Researcher: The target is a TusE/DsrC/DsvC family sulfur relay protein from Gammaproteobacteria: MSDSGDFIEQYDRPAVSDPSDPFAGLDPWDEEKARQLAAEEGIELTDDHWQILRALRAHYAEREGKLQAVETLRFMEEQVRSHQLKDLYKLFPNGPVRQATKIAGIPTPHEAVDPHFGSVM

The starting design is a 66-residue minibinder: SALRDIFTDLYYILAEAPELRKEFVNRPWEFLEKYIPDEIIELFRKHRRAFMKFYREVKKVEEAAQ

Predicted structure:
């Protein structure tokens, strides 16, 4: 009766068997997860943050999981009311592309390529 | 550290955006005043050696792209 419904979600997830799903292989994401990730970054999420985060996830899906850093930045800049890069930095002060993609639960552009830059000074 | 994270994020943006990269390399402090909040600029001024090291890394990317 209801005993098979709980396991259908586990086996019916298209994460690894559906290469067309841009969220395949990503951790589950919801508001609680986003707040947890934001807290790791020292950010308390406001309505302005949520507008950017939800728009960013929709954009990531539209781009079929293929986002570059500058494309991501320009998209987020359009989502802030002022359309000003400075206001985006005020929402994500330690790096808008990295912080926003992390909190949105999507891959950070170039995260798989390890830049030697961040290890100095 | 916050400084390292800011540099890493900005590095990838500039690596992908030749017009912004050229603007930054040619006039770095004017670029910062245009796009970066004053609080972050003050952090860069306080850690000037780290900022100049970051600047040189971006400049290498620009030179390699020419």
């Amino acid at each position: 009766m209801s005993d098979s419904g709980d396991f259908i979600e586990q086996y019916d997830r298209p994460a690894v068997s559906d290469p067309s799903d841009p969220f395949a292989g990503l951790d589950p994401w919801d508001e609680e997860k986003a707040r947890q990730l934001a807290a790791e970054e020292g950010i308390e999420l406001t309505d302005d943050h949520w507008q950017i985060l939800r728009a960013l996830r929709a954009h990531y899906a539209e781009r079929e999981g293929k986002l570059q850093a500058v494309e991501t930045l320009r998209f987020m800049e359009e989502q802030v009311r002022s359309h000003q890069l400075k206001d985006l930095y005020k929402l994500f002060p330690n790096g808008p592309v990295r912080q926003a993609t992390k909190i949105a639960g999507i891959p950070t552009p170039h995260e798989a390529v390890d830049p030697h830059f961040g290890s100095v000074m | 550290s916050a400084l390292r994270d800011i540099f890493t994020d900005l590095y990838y943006i500039l690596a992908e955006a030749p017009e912004l990269r050229k603007e930054f390399v040619n006039r770095p402090w004017e670029f910062l005043e245009k796009y970066i909040p004053d609080e972050i600029i003050e952090l860069f001024r306080k850690h000037r050696r780290a900022f100049m090291k970051f600047y040189r890394e971006v400049k290498k990317v620009e030179e390699a792209a020419q």

How does it sit?

Modeller: Its first helix runs along the target, from target N94 and R98 past L73 to A69 and V70. Binder residues 33 to 37 lie by target L85, K86 and Y89, and the fifth helix meets target F117 and V120. All structures and outcomes here are computed, with no assay behind them.

Researcher: Is F7L+L10Y predicted to improve binding?

Modeller: No, it makes predicted binding far worse. Binder F7 rests on target F117, while binder L10 grazes target Y89. The mutant has no reliable pose, so lost aromatic contact and crowding by the tyrosine are both only possibilities.

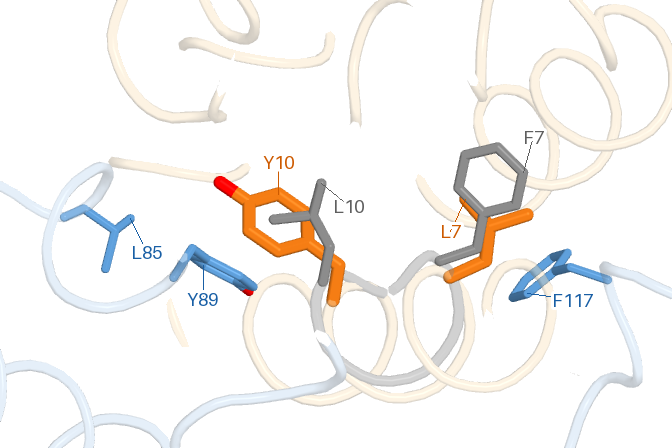
F7L+L10Y near target L85, Y89 and F117, with old side chains gray, new ones orange and target residues blue. Each close-up shows one of several predicted models, with close polar atoms joined by dashes; only those that persist from model to model count as bonds in the text.

Researcher: Consider I36D+P37D. Does it raise, lower or preserve predicted binding?

Modeller: It lowers it sharply. Both original loop residues lie against target Y89, and P37 also meets target K86. Two carboxylates probably make a poor cover for an aromatic ring, even with a lysine nearby.

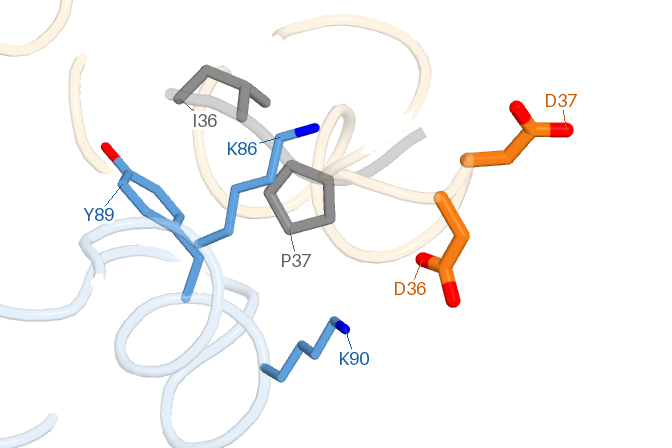
I36D+P37D laid onto the earlier pose, by target K86, Y89 and K90.

Researcher: True or false: I6S and the current lead are expected to bind about equally?

Modeller: False; the mutant is expected to bind far worse. Binder I6 sits against target N94. Serine is small and polar, so this position seems to need nonpolar bulk, despite its polar neighbour.

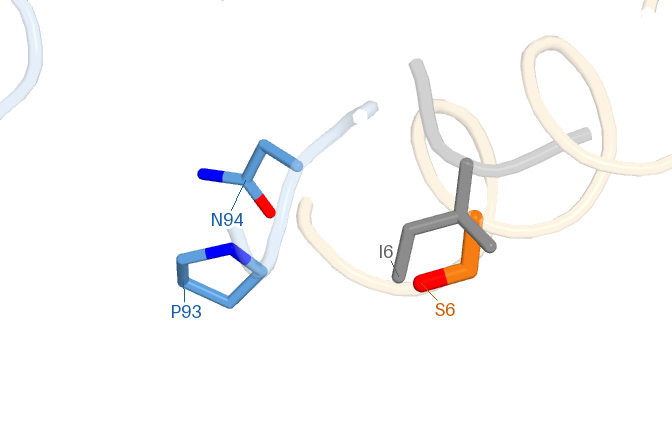
I6S beside target P93 and N94.

Researcher: Which way does E16L+P37Y shift predicted affinity?

Modeller: Steeply downward. Binder E16 hydrogen-bonds to the backbone of target A69 and V70, which leucine's side chain cannot do. Tyrosine also replaces the compact proline by target Y89, so either mutation could be responsible.

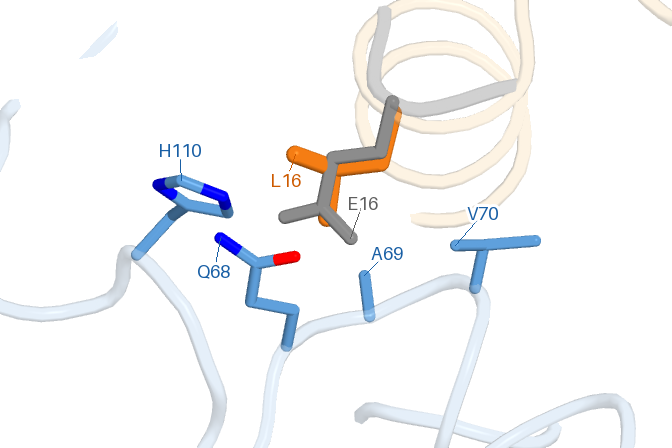
E16L laid onto the earlier pose, by target Q68, A69 and V70.

Researcher: Assume E16S alone is introduced. Is binding predicted to drop?

Modeller: Yes, heavily. Target A69 and V70 begin a helix, where exposed backbone NH groups welcome a carboxylate. Serine can hydrogen-bond, but it is uncharged and probably too short to cap that helix.

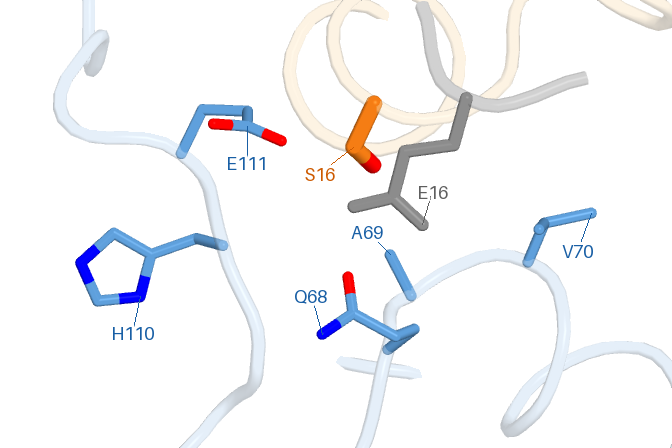
E16S near target Q68, A69 and V70.

Researcher: Does K53R+F54Y improve modelled binding?

Modeller: No, it makes it worse. In the fifth helix, R53 still meets target V120 and Y54 still meets target F117. With the same partners before and after, the contacts don't explain the decline.

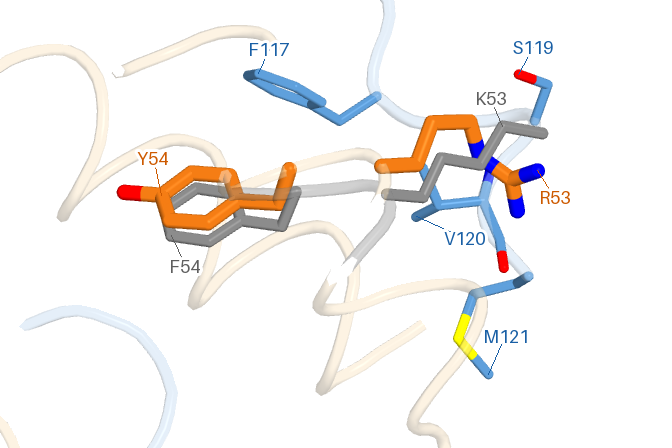
K53R+F54Y near target F117 and V120.

Researcher: What does T8S+Y12F do to predicted binding?

Modeller: It roughly preserves it. Binder position 8 brushes target F117 either way. F12 keeps target H110 and trades P115 for D114, but loses the tyrosine's hydrogen bond to the target V113 backbone. That bond appears dispensable here.

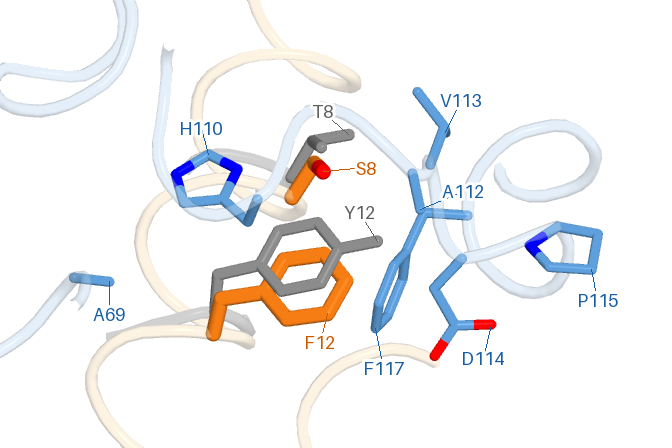
T8S+Y12F near target H110, V113, D114, P115 and F117.

Researcher: Suppose I claim F7I+Y12E matches the current lead in predicted binding.

Modeller: False; it is predicted to bind far worse. Two rings go at once, F7 from target F117 and Y12 from target H110 and P115. Glutamate might also be repelled by target D114, but no dependable pose emerges to tell.

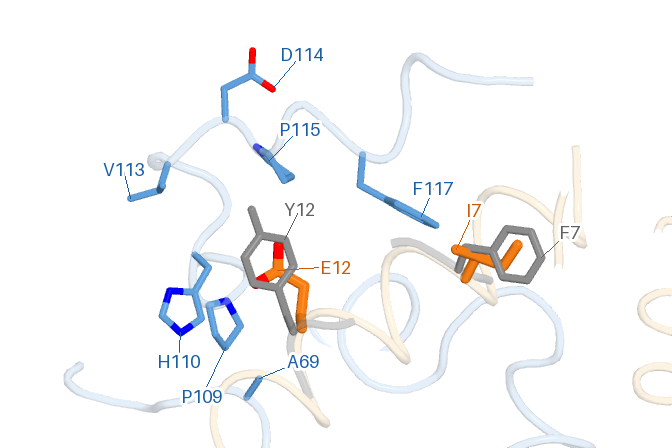
F7I+Y12E laid onto the earlier pose, by target H110, D114, P115 and F117.

Researcher: Predict the direction for Y12F+I36V.

Modeller: Downward; affinity likely drops. Binder F12 retains only target H110, and V36 still touches target Y89. Since Y12F is tolerated alongside T8S, I suspect valine covers Y89 less well, though this pair doesn't isolate it.

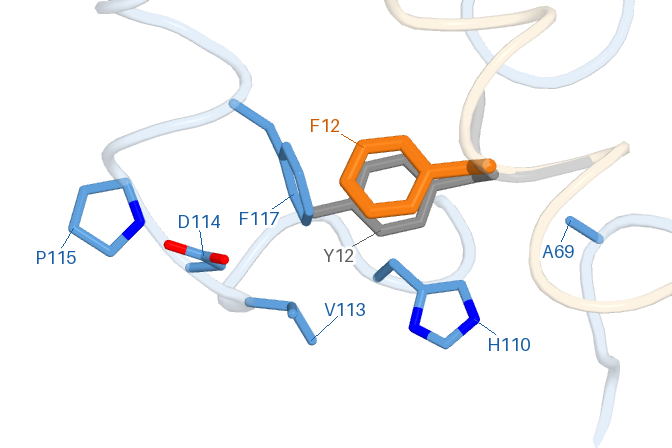
Y12F near target H110, V113 and P115.

Researcher: With D9S+A17G, is binding predicted to fall?

Modeller: Yes, a long way. Binder D9 hydrogen-bonds to the backbone of target V97 and R98, near the start of another helix, and serine is probably a weaker cap. Glycine also removes the methyl that binder A17 sets against target V70, so the blame may be shared.

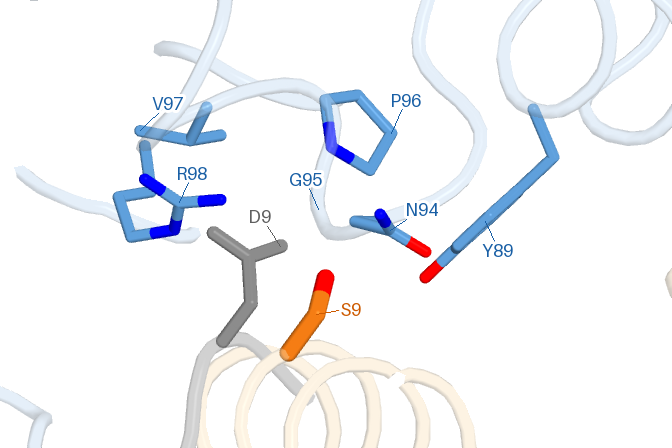
D9S near target G95, V97 and R98.

Researcher: Is I13V predicted to improve binding?

Modeller: Yes, and it becomes the current lead. Binder I13 contacts target L73 and V97, whereas V13 contacts A69, V70 and L73. Binder K53 also gains a hydrogen bond to the target V120 backbone. A smaller nonpolar side chain may let the helix settle better into this hydrophobic patch.

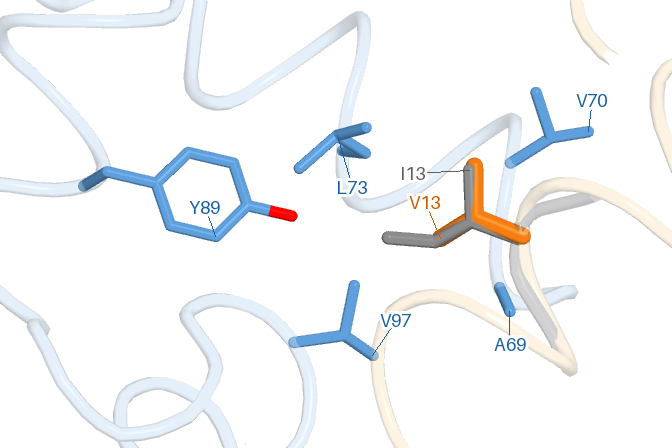
I13V among target A69, V70, L73 and V97.

Researcher: Consider Y11L+E16L on that new lead. Is predicted binding raised, lowered or preserved?

Modeller: Greatly lowered. Binder Y11 gives up its ring against target F117, and the E16 carboxylate leaves the backbone of target A69 and V70. Given E16S, the latter could suffice, leaving Y11L's effect unknown.

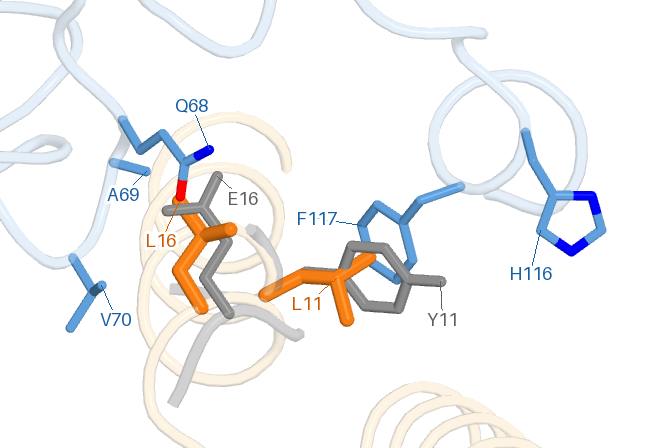
Y11L+E16L laid onto the earlier pose, by target A69, V70 and F117.

Researcher: True or false: D5H+T8L leaves predicted binding about the same?

Modeller: False; it is far worse. Binder D5 forms a salt bridge with target R98, which histidine is unlikely to replace. Binder T8 only skims target H110 and F117, and leucine may not fit there. The two effects can't be separated.

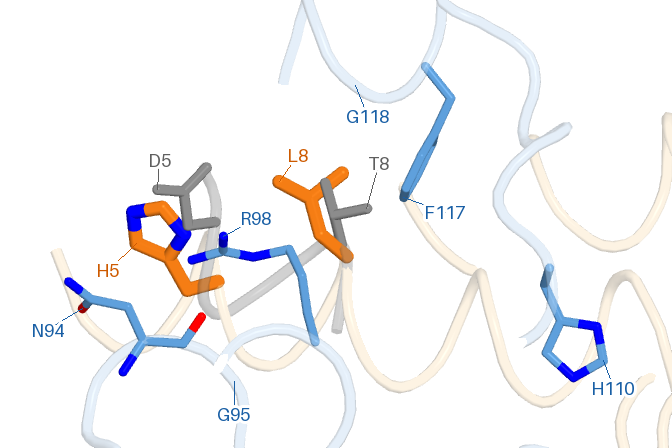
D5H+T8L near target R98, H110 and F117.

Researcher: Where does D9I+I40T move expected affinity?

Modeller: Far downward. Isoleucine cannot make binder D9's hydrogen bonds to target V97 and R98, and threonine shrinks the nonpolar surface that binder I40, in the fourth helix, offers target Y89. Either loss might matter.

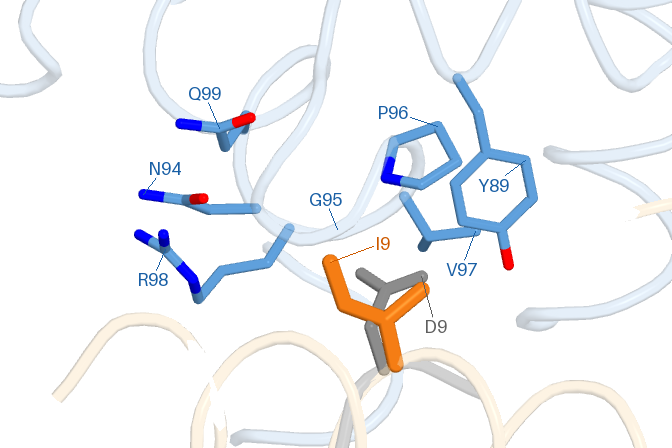
D9I laid onto the earlier pose, by target G95, V97 and R98.

Researcher: Assume T8E+L32Q. Is binding predicted to drop?

Modeller: Yes, severely. Binder T8 has only glancing contact with target H110 and F117, as does binder L32 with target K86, so lost contacts explain little. Added charge near target D114 or a disturbed binder fold might be the cause.

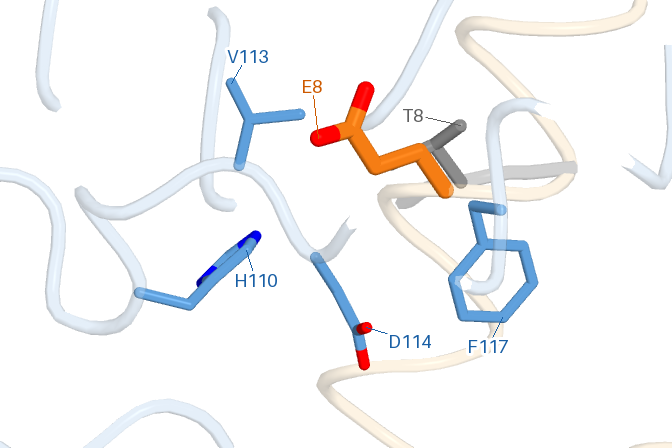
T8E near target H110, D114 and F117.

Researcher: Does R4K+I6L improve predicted binding?

Modeller: Yes, greatly, making it the current lead. Binder K4 keeps arginine's contact with target M121 and adds a hydrogen bond to the target G118 backbone. L6 keeps target N94, gains a backbone-to-backbone hydrogen bond with it and reaches target Y89. Binder D5 also settles against target R98, and binder F54 against M121. Leucine's shape may seat the helix better, but neither mutation can claim the gain alone.

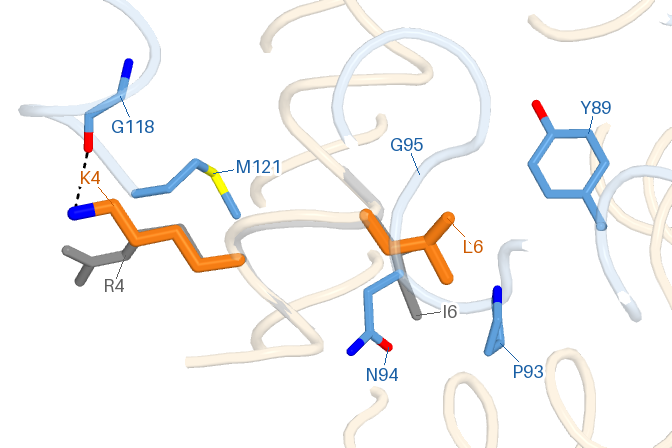
R4K+I6L near target Y89, N94, G118 and M121.

Researcher: What does E16K+K34Y then do to modelled binding?

Modeller: It lowers it drastically. Lysine brings positive charge to the helix start at target A69 and V70, where glutamate accepts hydrogen bonds. Binder K34 scarcely reaches target K86, so I suspect E16K, without excluding the tyrosine.

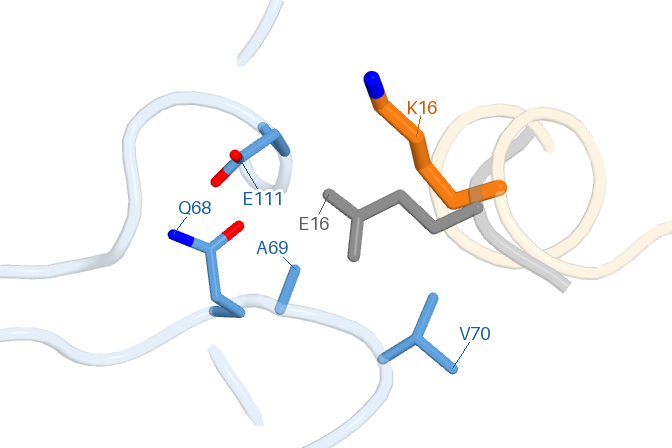
E16K near target Q68, A69 and V70.

Researcher: True or false: F7L+I36F and the current lead are predicted to bind about equally?

Modeller: False; the mutant is predicted to bind better and becomes the lead. Binder L7 keeps target M121 but leaves F117, while F36 sets a ring against target Y89 in place of isoleucine. Binder K4 loses target G118 and binder E57 loses F117. Better coverage of Y89 may outweigh those losses, though the credit belongs to the pair. F7L is evidently tolerable here, which casts suspicion on L10Y earlier, albeit in a different background.

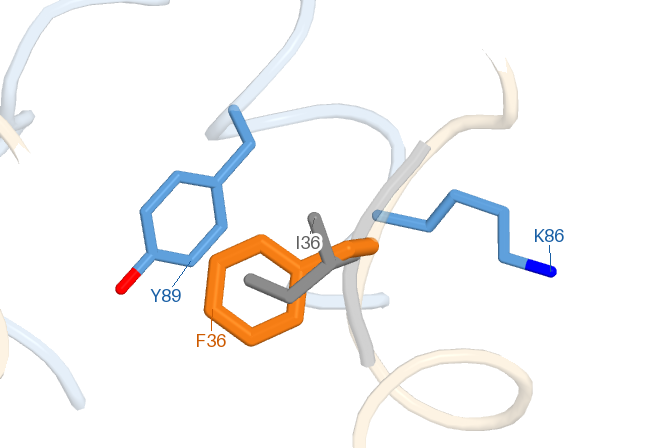
I36F beside target K86 and Y89.

Researcher: Which design is best overall?

Modeller: That one, carrying R4K+I6L+F7L+I13V+I36F, with a confidently modelled interface and far better predicted binding than the start: SALKDLLTDLYYVLAEAPELRKEFVNRPWEFLEKYFPDEIIELFRKHRRAFMKFYREVKKVEEAAQ

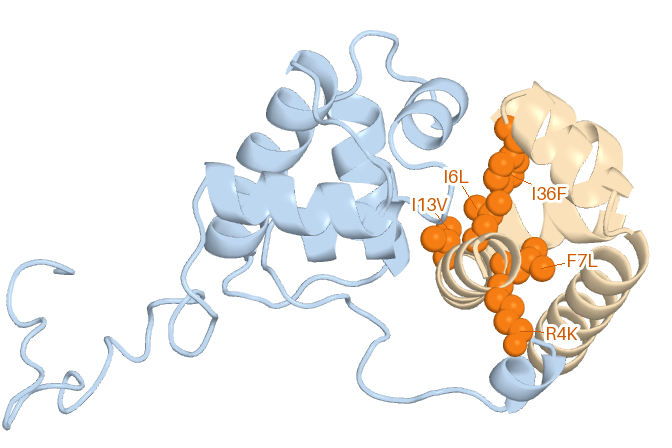
The final complex, target pale blue and binder pale orange, with side chains that differ from the start as orange spheres.

Researcher: So what does this target want from a binder?

Modeller: The predictions favor carboxylates at two target helix starts: binder E16 at A69 and V70, and binder D9 at V97 and R98, with binder D5 pairing with R98. The evidence is most direct for E16, as D9 and D5 change only alongside other residues.

They also favor fitted nonpolar side chains: valine at binder 13 against target A69 and L73, leucine at 6 by target N94 and Y89, and F36, P37 and I40 around Y89. Binder Y11 covers target F117, and either tyrosine or phenylalanine at 12 can meet target H110. Leucine serves at 7 in the final combination.

They argue against removing those carboxylates or putting serine at 6 and, less certainly, against acids at 12, 36 and 37, tyrosine at 10, or larger side chains at 8.